Side-chain changes in a nanobody against dethiobiotin synthetase BioD

Our target is the ATP-dependent dethiobiotin synthetase BioD from Alphaproteobacteria.

Target sequence: MTGLFITATGTGIGKTLLTAALVHQLRHAGRRVQAIKPIISGYAPEDETSDTALLLKAMGRPSSAAADISPWRFAAPLSPDMAAALEGRSLPYQALLDFCRQTMAAPGFTLIEGVGGAFVPLDDRHLVADWIAGLGCPHLLVAGSYLGSLSHSLSCIEGLAHRGLAPSALIVSDNPDHPAAIPLNDSCHSLSRHVSCPIISLPRLDGPDPWAHAPDLLAVLDRLGILAA

Starting nanobody, numbered sequentially along the chain: QVQLQESGGGLVQPGGSLRLSCAASGFTFSDYWMSWVRQAPGEGREWVSSISPSGKKKYYADSVKGRFTIARDNVKNTLYLLMDSLKSDDTAVYYCARQDPEESILSWGQGTQVTVSS

Predicted complex (target, then binder):
């Protein structure tokens, strides 16, 4: 298995930053890597801050490659099932799986970024969690650090575990600008009492290419066997 | 309770212009993404445009891009849709919608009718 899925407990809490950081670190280590974000909503081709644009930049690829990594692009900034319905389109679940499998079959390591949180609907029958299960690759779960995030994270982990989808690691992302932010170390400490998977903290990263300044995630994930082909 | 009240619809000739308004109450308007959605007779609902809480990010369906402009006034708690170069295909009931923070559920207004006819 040559891939790793990146999902989260919710929207906007650090999936893309984590994915871009891993791309950067794998590339710096001389390892072949590609990142895909197969489904994106709220997408505009000219938006250089979109998740797709940031991943392309981290990979050193031109913006013209957006369709290669994000075949399902929706303009409406809504959940994928709602965006598809309101734009008069459908999200073909089997084609989604086939695209990801074909990409993972290519040489190199494949990072797959999900959309929204792990329990976001993709269509009338499938959640992001079903997509992860259908691929059968390991996954990382990104959680936030704000008042209420412990309940959200533990509920998400329990829901995933019920489906046989325990994450390979929990990535706790710092959210210092959140109106109810709590200290990253406090969140990690509390979660460590209730989860059995490794916990890795991801601090706030600022500047033009913040993924280039992330702590050494590669060393930790390699020691855990998560990045093994 | 969330209330969304659309106004500004009417009958216009092709090529004409209208401005739709949506007065919002019962929630902190400036915290939410807002959308316009339309429904033509006998058709399903079609997304038209969305705007971020701050108003800095704006998105449009291909069918209206370049002709419609979404805007918001967070002081007056009002959402706008400026419609130019109207076509008969724009005939629909236009709904103001509040987007849930998880992007899963919309709250709707009652709608305002726009009719483009010569």
């Amino acid at each position: 298995m040559t891939g790793l899925f990146i999902t989260a407990t919710g929207t906007g809490i650090g999936k893309t930053l984590l994915t871009a950081a891993l791309v950067h670190q794998l590339r710096h280590a001389g390892r072949r890597v590609q990142a895909i974000k197969p489904i994106i909503s709220g997408y505009a081709p000219e938006d250089e801050t979109s998740d797709t644009a940031l991943l392309l930049k981290a990979m050193g690829r031109p913006s013209s490659a957006a369709a290669d990594i994000s075949p399902w692009r929706f303009a409406a900034p809504l959940s994928p099932d709602m965006a598809a319905a309101l734009e008069g389109r459908s999200l073909p679940y089997q084609a989604l799986l086939d695209f990801c499998r074909q990409t993972m079959a290519a040489p190199g390591f494949t990072l797959i970024e999900g959309v929204g949180g792990a329990f976001v609907p993709l269509d009338d029958r499938h959640l992001v969690a079903d997509w992860i299960a259908g691929l059968g690759c390991p996954h990382l779960l990104v959680a936030g650090s704000y008042l209420g995030s412990l309940s959200h994270s533990l509920s998400c982990i329990e829901g995933l575990a019920h489906r046989g989808l325990a994450p390979s690691a929990l990535i706790v992302s710092d959210n210092p600008d959140h109106p109810a932010a709590i200290p990253l170390n406090d969140s990690c400490h509390s979660l460590s009492r209730h989860v059995s998977c490794p916990i890795i903290s991801l601090p706030r990263l600022d500047g033009p290419d913040p993924w280039a300044h992330a702590p050494d995630l590669l060393a930790v994930l390699d020691r855990l066997g998560i990045l093994a082909a | 309770q969330v209330q969304l009240q659309e106004s500004g619809g009417g009958l216009v000739q092709p090529g004409g212009s209208l401005r739709l308004s949506c007065a919002a109450s019962g929630f902190t308007f400036s915290d939410y993404w807002m959308s316009w959605v339309r429904q033509a007779p006998g058709e399903g609902r079609e997304w038209v445009s969305s705007i971020s809480p701050s108003g800095k990010k704006k998105y449009y369906a291909d069918s209206v891009k370049g002709r419609f402009t979404i805007a918001r006034d967070n002081v007056k708690n009002t959402l706008y849709l400026l419609m130019d170069s109207l076509k008969s295909d724009d005939t629909a009931v236009y709904y103001c919608a509040r987007q849930d923070p998880e992007e899963s559920i919309l709250s709707w207004g009652q709608g305002t009718q726009v009719t483009v006819s010569s």

Every structure and every effect on binding here is computed, and none is measured.

1. Swapping in K57H and E103A is predicted to leave the nanobody a far weaker binder than its parent, the best design so far. In the parent, Lys57 in CDR2 only grazes the target's Thr49, while Glu103 in CDR3 rests against the target's Leu78 and makes a backbone-to-backbone hydrogen bond with its Ser79. The variant has no reliable modelled position. Position 103 has more to lose, so it is the likelier culprit, but we cannot separate the changes.

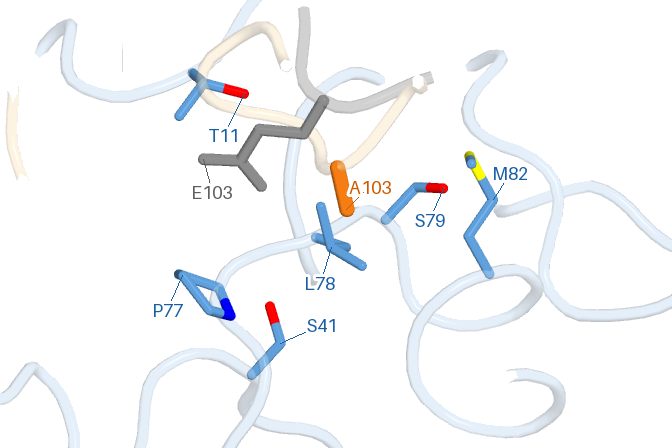
E103A is laid onto the parent's pose, with the old side chain gray, the new one orange, and target residues including Leu78 and Ser79 blue. The close-ups each come from a single predicted structure, whose polar contacts are dashed; only those that persist from model to model count as bonds in the text.

2. Looking at S50M and K57Y, both in CDR2, the predicted verdict on binding is strongly unfavorable. The parent's small Ser50 sits against the target's Pro77, and its Lys57 lies at the edge of the interface. Methionine may be too bulky beside that proline ring, though the tyrosine could also be responsible, and there is no dependable pose to inspect.

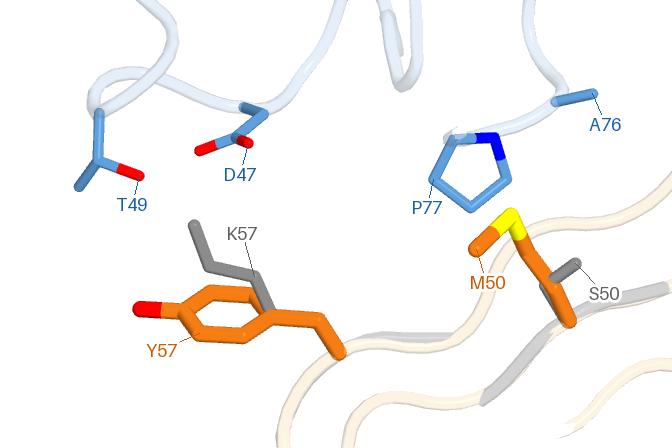
S50M and K57Y are overlaid on the parent's pose near target residues Asp47, Thr49, Ala76 and Pro77.

3. Swap in S54R and S104G, and the nanobody ends up a much weaker binder in the prediction. Its Ser54 in CDR2 has no lasting contact, and its Ser104 in CDR3 just brushes the target's Ser79 and Met82. Such light contacts do not explain why the variant cannot be placed with confidence, although glycine may make the loop too flexible.

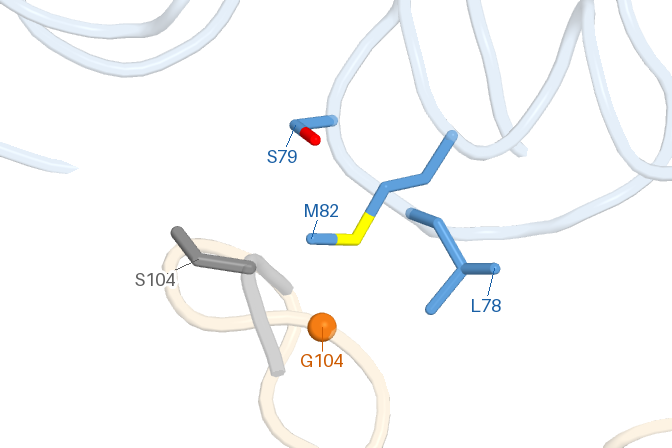
S104G is shown with target residues Leu78, Ser79 and Met82.

4. For S50R with I105T, the computed call is binding greatly weakened relative to the parent. A long, charged arginine replaces the serine beside the target's Pro77, and a polar threonine replaces the CDR3 isoleucine that skims the target's Met82. No convincing pose emerges. Crowding at the nanobody's position 50 is again plausible, as is a cost from making position 105 less hydrophobic.

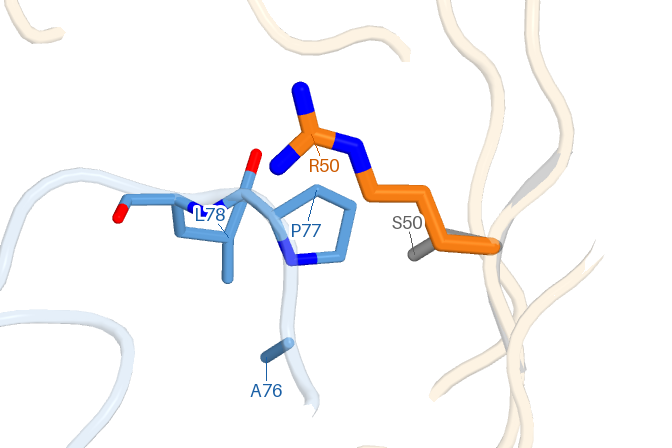
S50R is laid onto the parent's pose beside target residues Ala76, Pro77 and Leu78.

5. After S50V and S104L, the nanobody is expected to bind far more loosely. Both changes replace a small polar serine with a hydrophobic side chain, one by the target's Pro77 and the other by its Ser79 and Met82. The new contacts are too uncertain to read, so either change could be at fault. The starting design remains the parent.

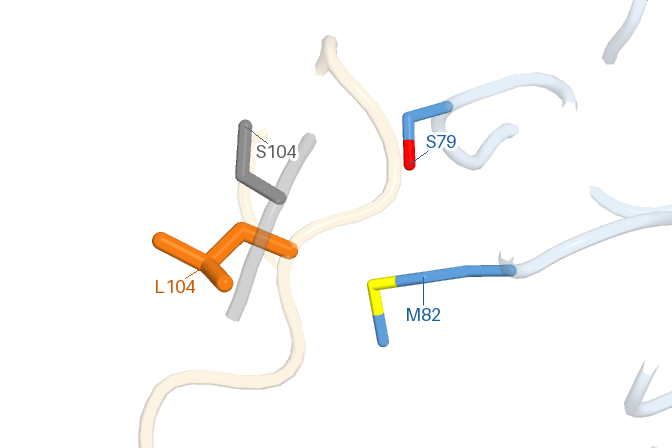
S104L is overlaid on the parent's pose with target residues Ser79 and Met82.

6. Swapping in E103N is predicted to make the nanobody a stronger binder. Its Asn103 keeps the contact with the target's Leu78 and the backbone bond to Ser79, and now also meets Pro77. Next door, the nanobody's Glu102 comes to rest on the target's Gly10 and hydrogen bonds to the backbone and side chain of Thr11. A shorter, neutral residue may let the loop settle more comfortably. We carry E103N forward.

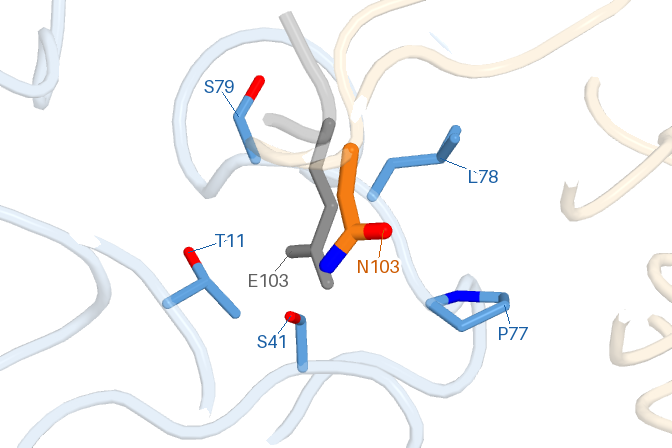
E103N is shown among target residues Thr11, Ser41, Pro77, Leu78 and Ser79.

7. Looking at S104R, the computed binding verdict is favorable. In this parent, Ser104 hydrogen bonds to the target's Ser79. Arginine keeps that bond, adds a salt bridge to the target's Asp81, and lies against its Met82. That suits a side chain with a charged tip on a hydrocarbon stem, and the gains apparently outweigh the loss of the contacts between the nanobody's Glu102 and the target's Gly10 and Thr11. S104R joins the parent.

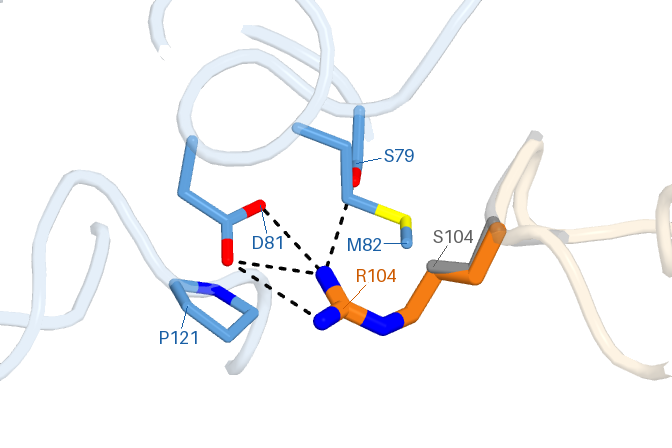
S104R is shown with target residues Ser79, Asp81, Met82 and Pro121.

8. Swap in N103E and R104K, and the predicted binding ends up far weaker. The first change restores the less favored glutamate beside the target's Leu78. The second keeps a positive charge, but lysine lacks arginine's broad, flat hydrogen-bonding group and may not engage the target's Ser79 and Asp81 together. With paired changes and no trustworthy pose, that remains an inference.

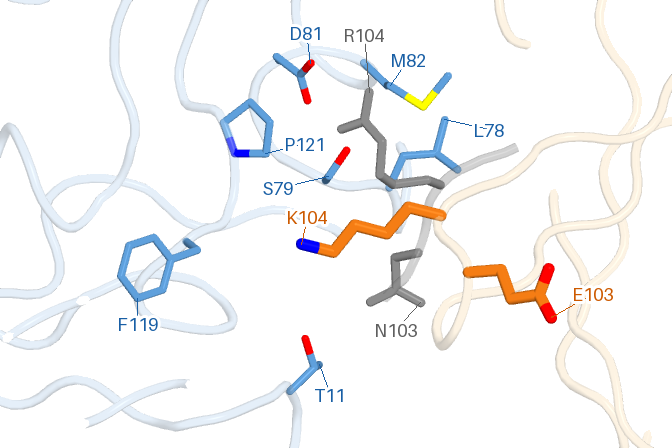
N103E and R104K are laid onto the parent's pose near target residues including Leu78, Ser79, Asp81 and Met82.

9. For I105M, the modelled call is binding sharply weakened relative to the parent. The parent's Ile105 leans on the target's Leu78, whereas the variant finds no reliable placement. Both side chains are hydrophobic, so that property alone is evidently not enough. Perhaps the longer, unbranched methionine fits poorly or gives the loop less support.

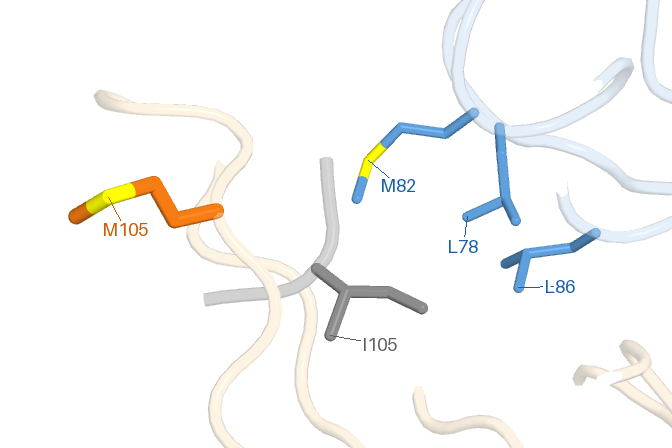
I105M is overlaid on the parent's pose beside target residues Leu78, Met82 and Leu86.

10. After N103M, the nanobody is expected to bind about as before. Like asparagine, methionine touches the target's Leu78 and preserves the backbone bond with Ser79, and it also reaches Pro77. A backbone bond needs no particular side chain, which may be why such different neutral residues serve equally well. The parent keeps Asn103.

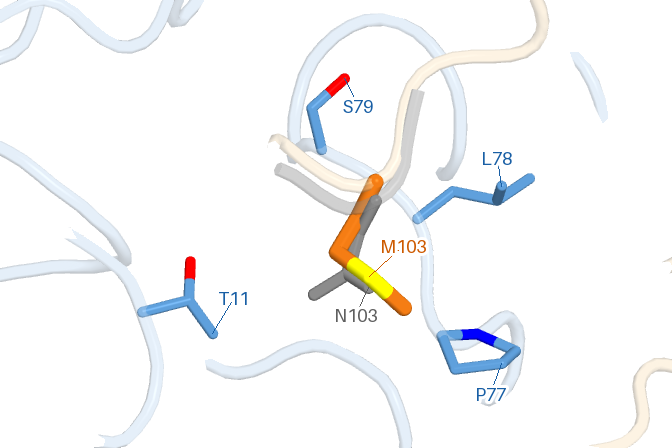
N103M is shown with target residues Thr11, Pro77, Leu78 and Ser79.

11. Swapping in R104L is predicted to leave the nanobody a much weaker binder. Leucine might in principle lie against the target's Met82, but its side chain can neither hydrogen bond to Ser79 nor pair with Asp81. The variant has no well-defined pose. Because this change comes alone, it suggests that polar interactions matter at the nanobody's position 104.

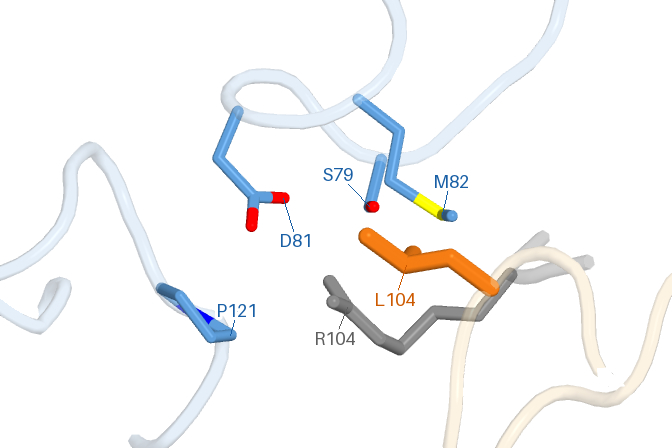
R104L is laid onto the parent's pose among target residues Ser79, Asp81, Met82 and Pro121.

12. Looking at Q99Y, the predicted binding verdict is strongly unfavorable. Gln99 in CDR3 hydrogen bonds to the backbone of the target's Pro77 and touches Leu78. Tyrosine instead bonds to the target's Asp81 and presses against Asp81 and Met82, and the whole nanobody shifts. Its Leu106 gains contact with the target's Leu86, but its Trp47 loses a backbone bond to that same residue. Its Ser50 also parts from the target's Pro77, and its Tyr59 from the target's Gly42. The new local contacts seem to come at the expense of the wider fit.

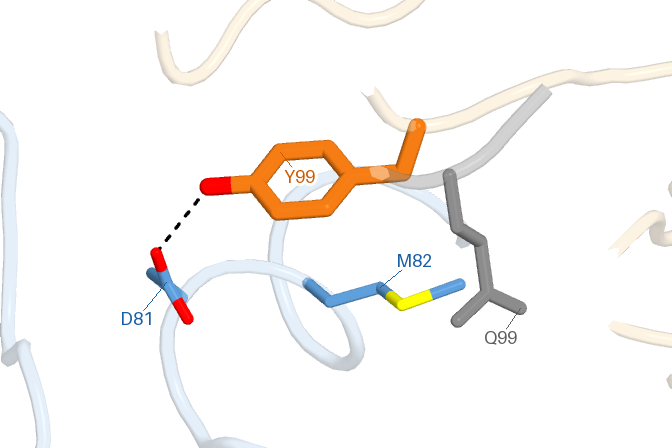
Q99Y is shown with target residues Asp81 and Met82, with the parent laid onto the variant's pose.

13. Swap in N103R and R104G, and the nanobody ends up binding far more weakly in the prediction. Glycine has no side chain to offer the target's Ser79, Asp81 or Met82, and an arginine one position earlier, where asparagine meets the target's Leu78, does not compensate. The exact placement of the charge may matter, though without a credible pose we cannot divide the blame.

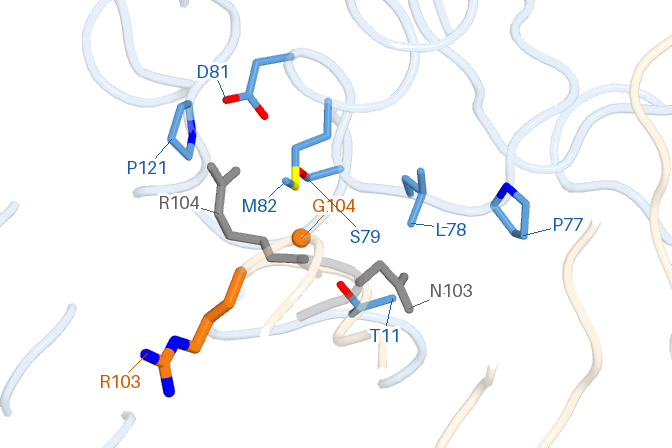
N103R and R104G are overlaid on the parent's pose near target residues including Leu78, Ser79, Asp81 and Met82.

14. For W33M with P101E, the computed call is binding improved relative to the parent. In CDR1, Met33 rests on the target's Pro77, as tryptophan does. In CDR3, Glu101 only grazes the target's Thr11, as proline does. The gains appear elsewhere: the nanobody's Lys57 forms a salt bridge with the target's Asp47, and its Asn103 makes contact with the target's Pro77. A slimmer residue at 33 or a freer backbone at 101 may allow a small adjustment, but neither can take the credit alone. Both go forward.

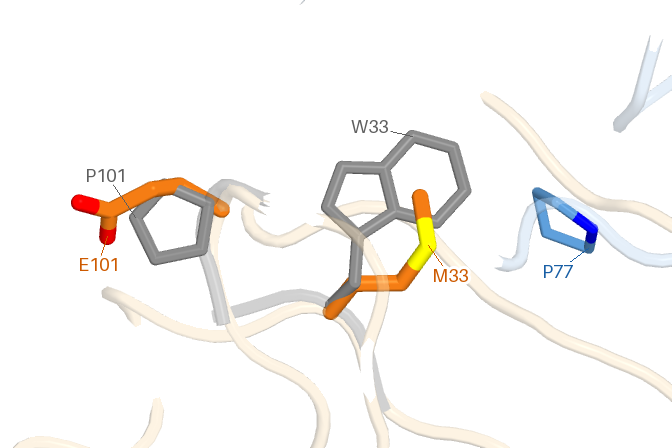
W33M and P101E are shown with the target's Pro77.

15. After K57H and R104K, the nanobody is expected to bind much more loosely. In the parent, these positions form salt bridges with the target's Asp47 and Asp81, respectively. Histidine is shorter than lysine and mostly uncharged, while lysine may not reproduce arginine's geometry. Both bridges could therefore suffer, although the variant's placement is too uncertain to confirm it.

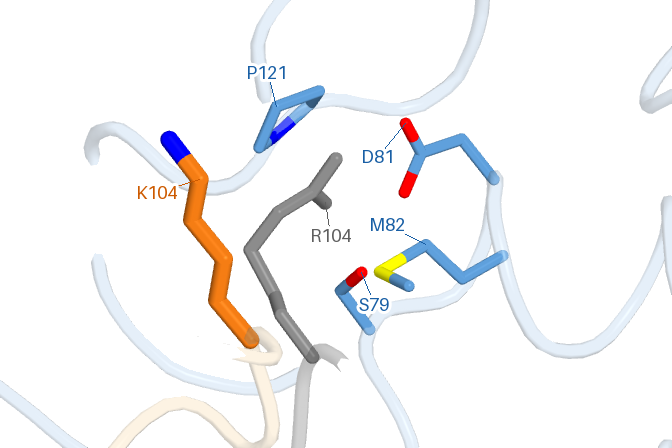
R104K is shown beside target residues Ser79, Asp81, Met82 and Pro121.

16. Swapping in R104Y is predicted to leave the nanobody a weaker binder. Tyrosine lies against the target's Ser79 and hydrogen bonds to Asp81, but gives up the salt bridge, the bond to Ser79 and the contact with Met82. The setback is smaller than with leucine in an earlier parent, plausibly because the hydroxyl still offers a polar partner.

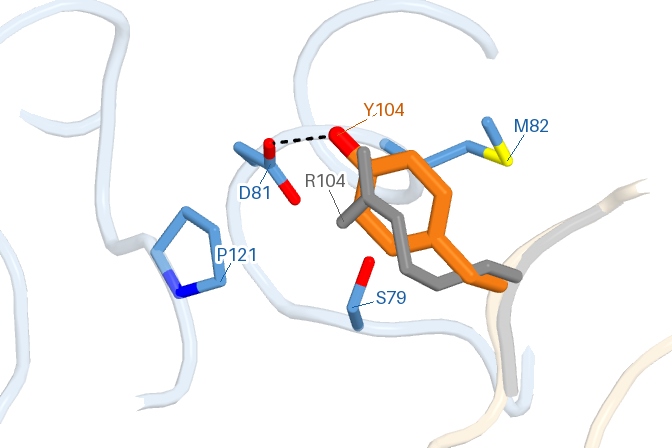
R104Y is shown among target residues Ser79, Asp81, Met82 and Pro121.

17. Looking at I105L, the modelled binding verdict is neutral. Leucine sits against the target's Leu78 and Met82 just as isoleucine does in this parent, although the nanobody's Asn103 loses touch with the target's Pro77. Taken with the methionine result, this suggests that the position suits a compact, branched hydrophobic side chain. The parent keeps Ile105.

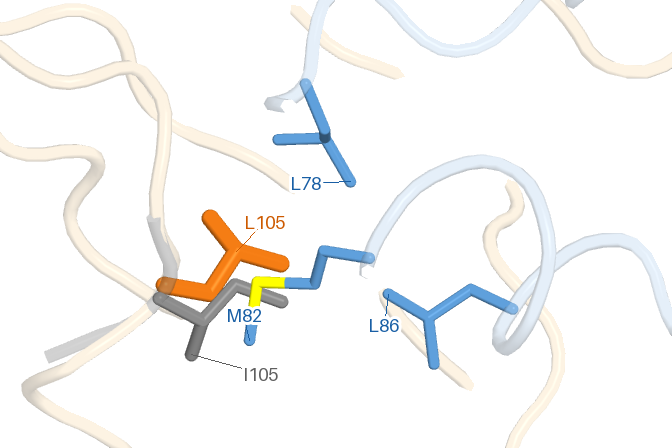
I105L is shown with target residues Leu78, Met82 and Leu86.

The best design overall is the one from trial 14. It carries W33M, P101E, E103N and S104R, has a confidently modelled interface, and is predicted to bind far better than the starting nanobody.

Final sequence: QVQLQESGGGLVQPGGSLRLSCAASGFTFSDYMMSWVRQAPGEGREWVSSISPSGKKKYYADSVKGRFTIARDNVKNTLYLLMDSLKSDDTAVYYCARQDEENRILSWGQGTQVTVSS

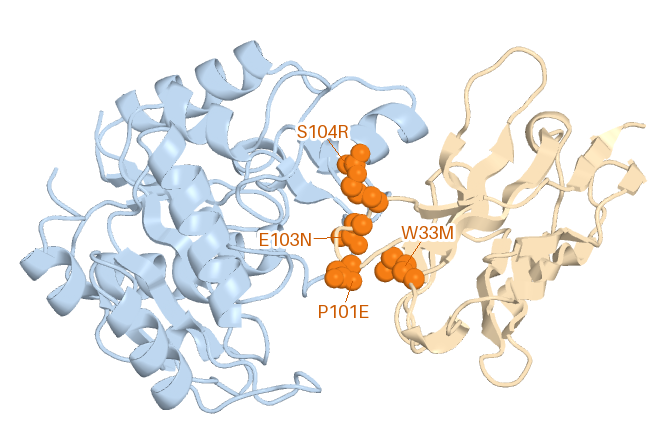
The final complex has the target in pale blue and the nanobody in pale orange, with the side chains changed by W33M, P101E, E103N and S104R as orange spheres.

So what does this target want from a binder? The predictions favor a close fit around its loop from Ala75 to Ser79 and the helix that follows. The target's Pro77 is the hub, surrounded by the nanobody's Met33, Trp47, Ser50, Tyr59 and Asn103. The framework does real work here: Trp47 also covers the target's Ala75, Ala76 and Leu86 and makes a backbone bond with Leu86, which the nanobody's Val37 touches too.

In CDR3, the predictions favor glutamine at 99, bonded to the backbone of the target's Pro77, and a neutral asparagine or methionine at 103, whose backbone pairs with the target's Ser79. Position 104 does best with arginine, which engages the target's Ser79, Asp81 and Met82 at once. Position 105 suits isoleucine or leucine against the target's Leu78 and Met82. At the rim, the nanobody's Lys57 and Lys65 supply positive partners for the target's Asp47 and Glu46, respectively.

As for what to avoid, the predictions argue most directly against tyrosine at the nanobody's position 99, leucine or tyrosine at 104, and methionine at 105. Larger residues at 50, replacements for Lys57, and glycine or lysine at 104 also look risky, although they appear only in paired changes. The favored binder keeps its fit around the target's Pro77 intact while reaching the nearby acidic residues with well-placed positive charges.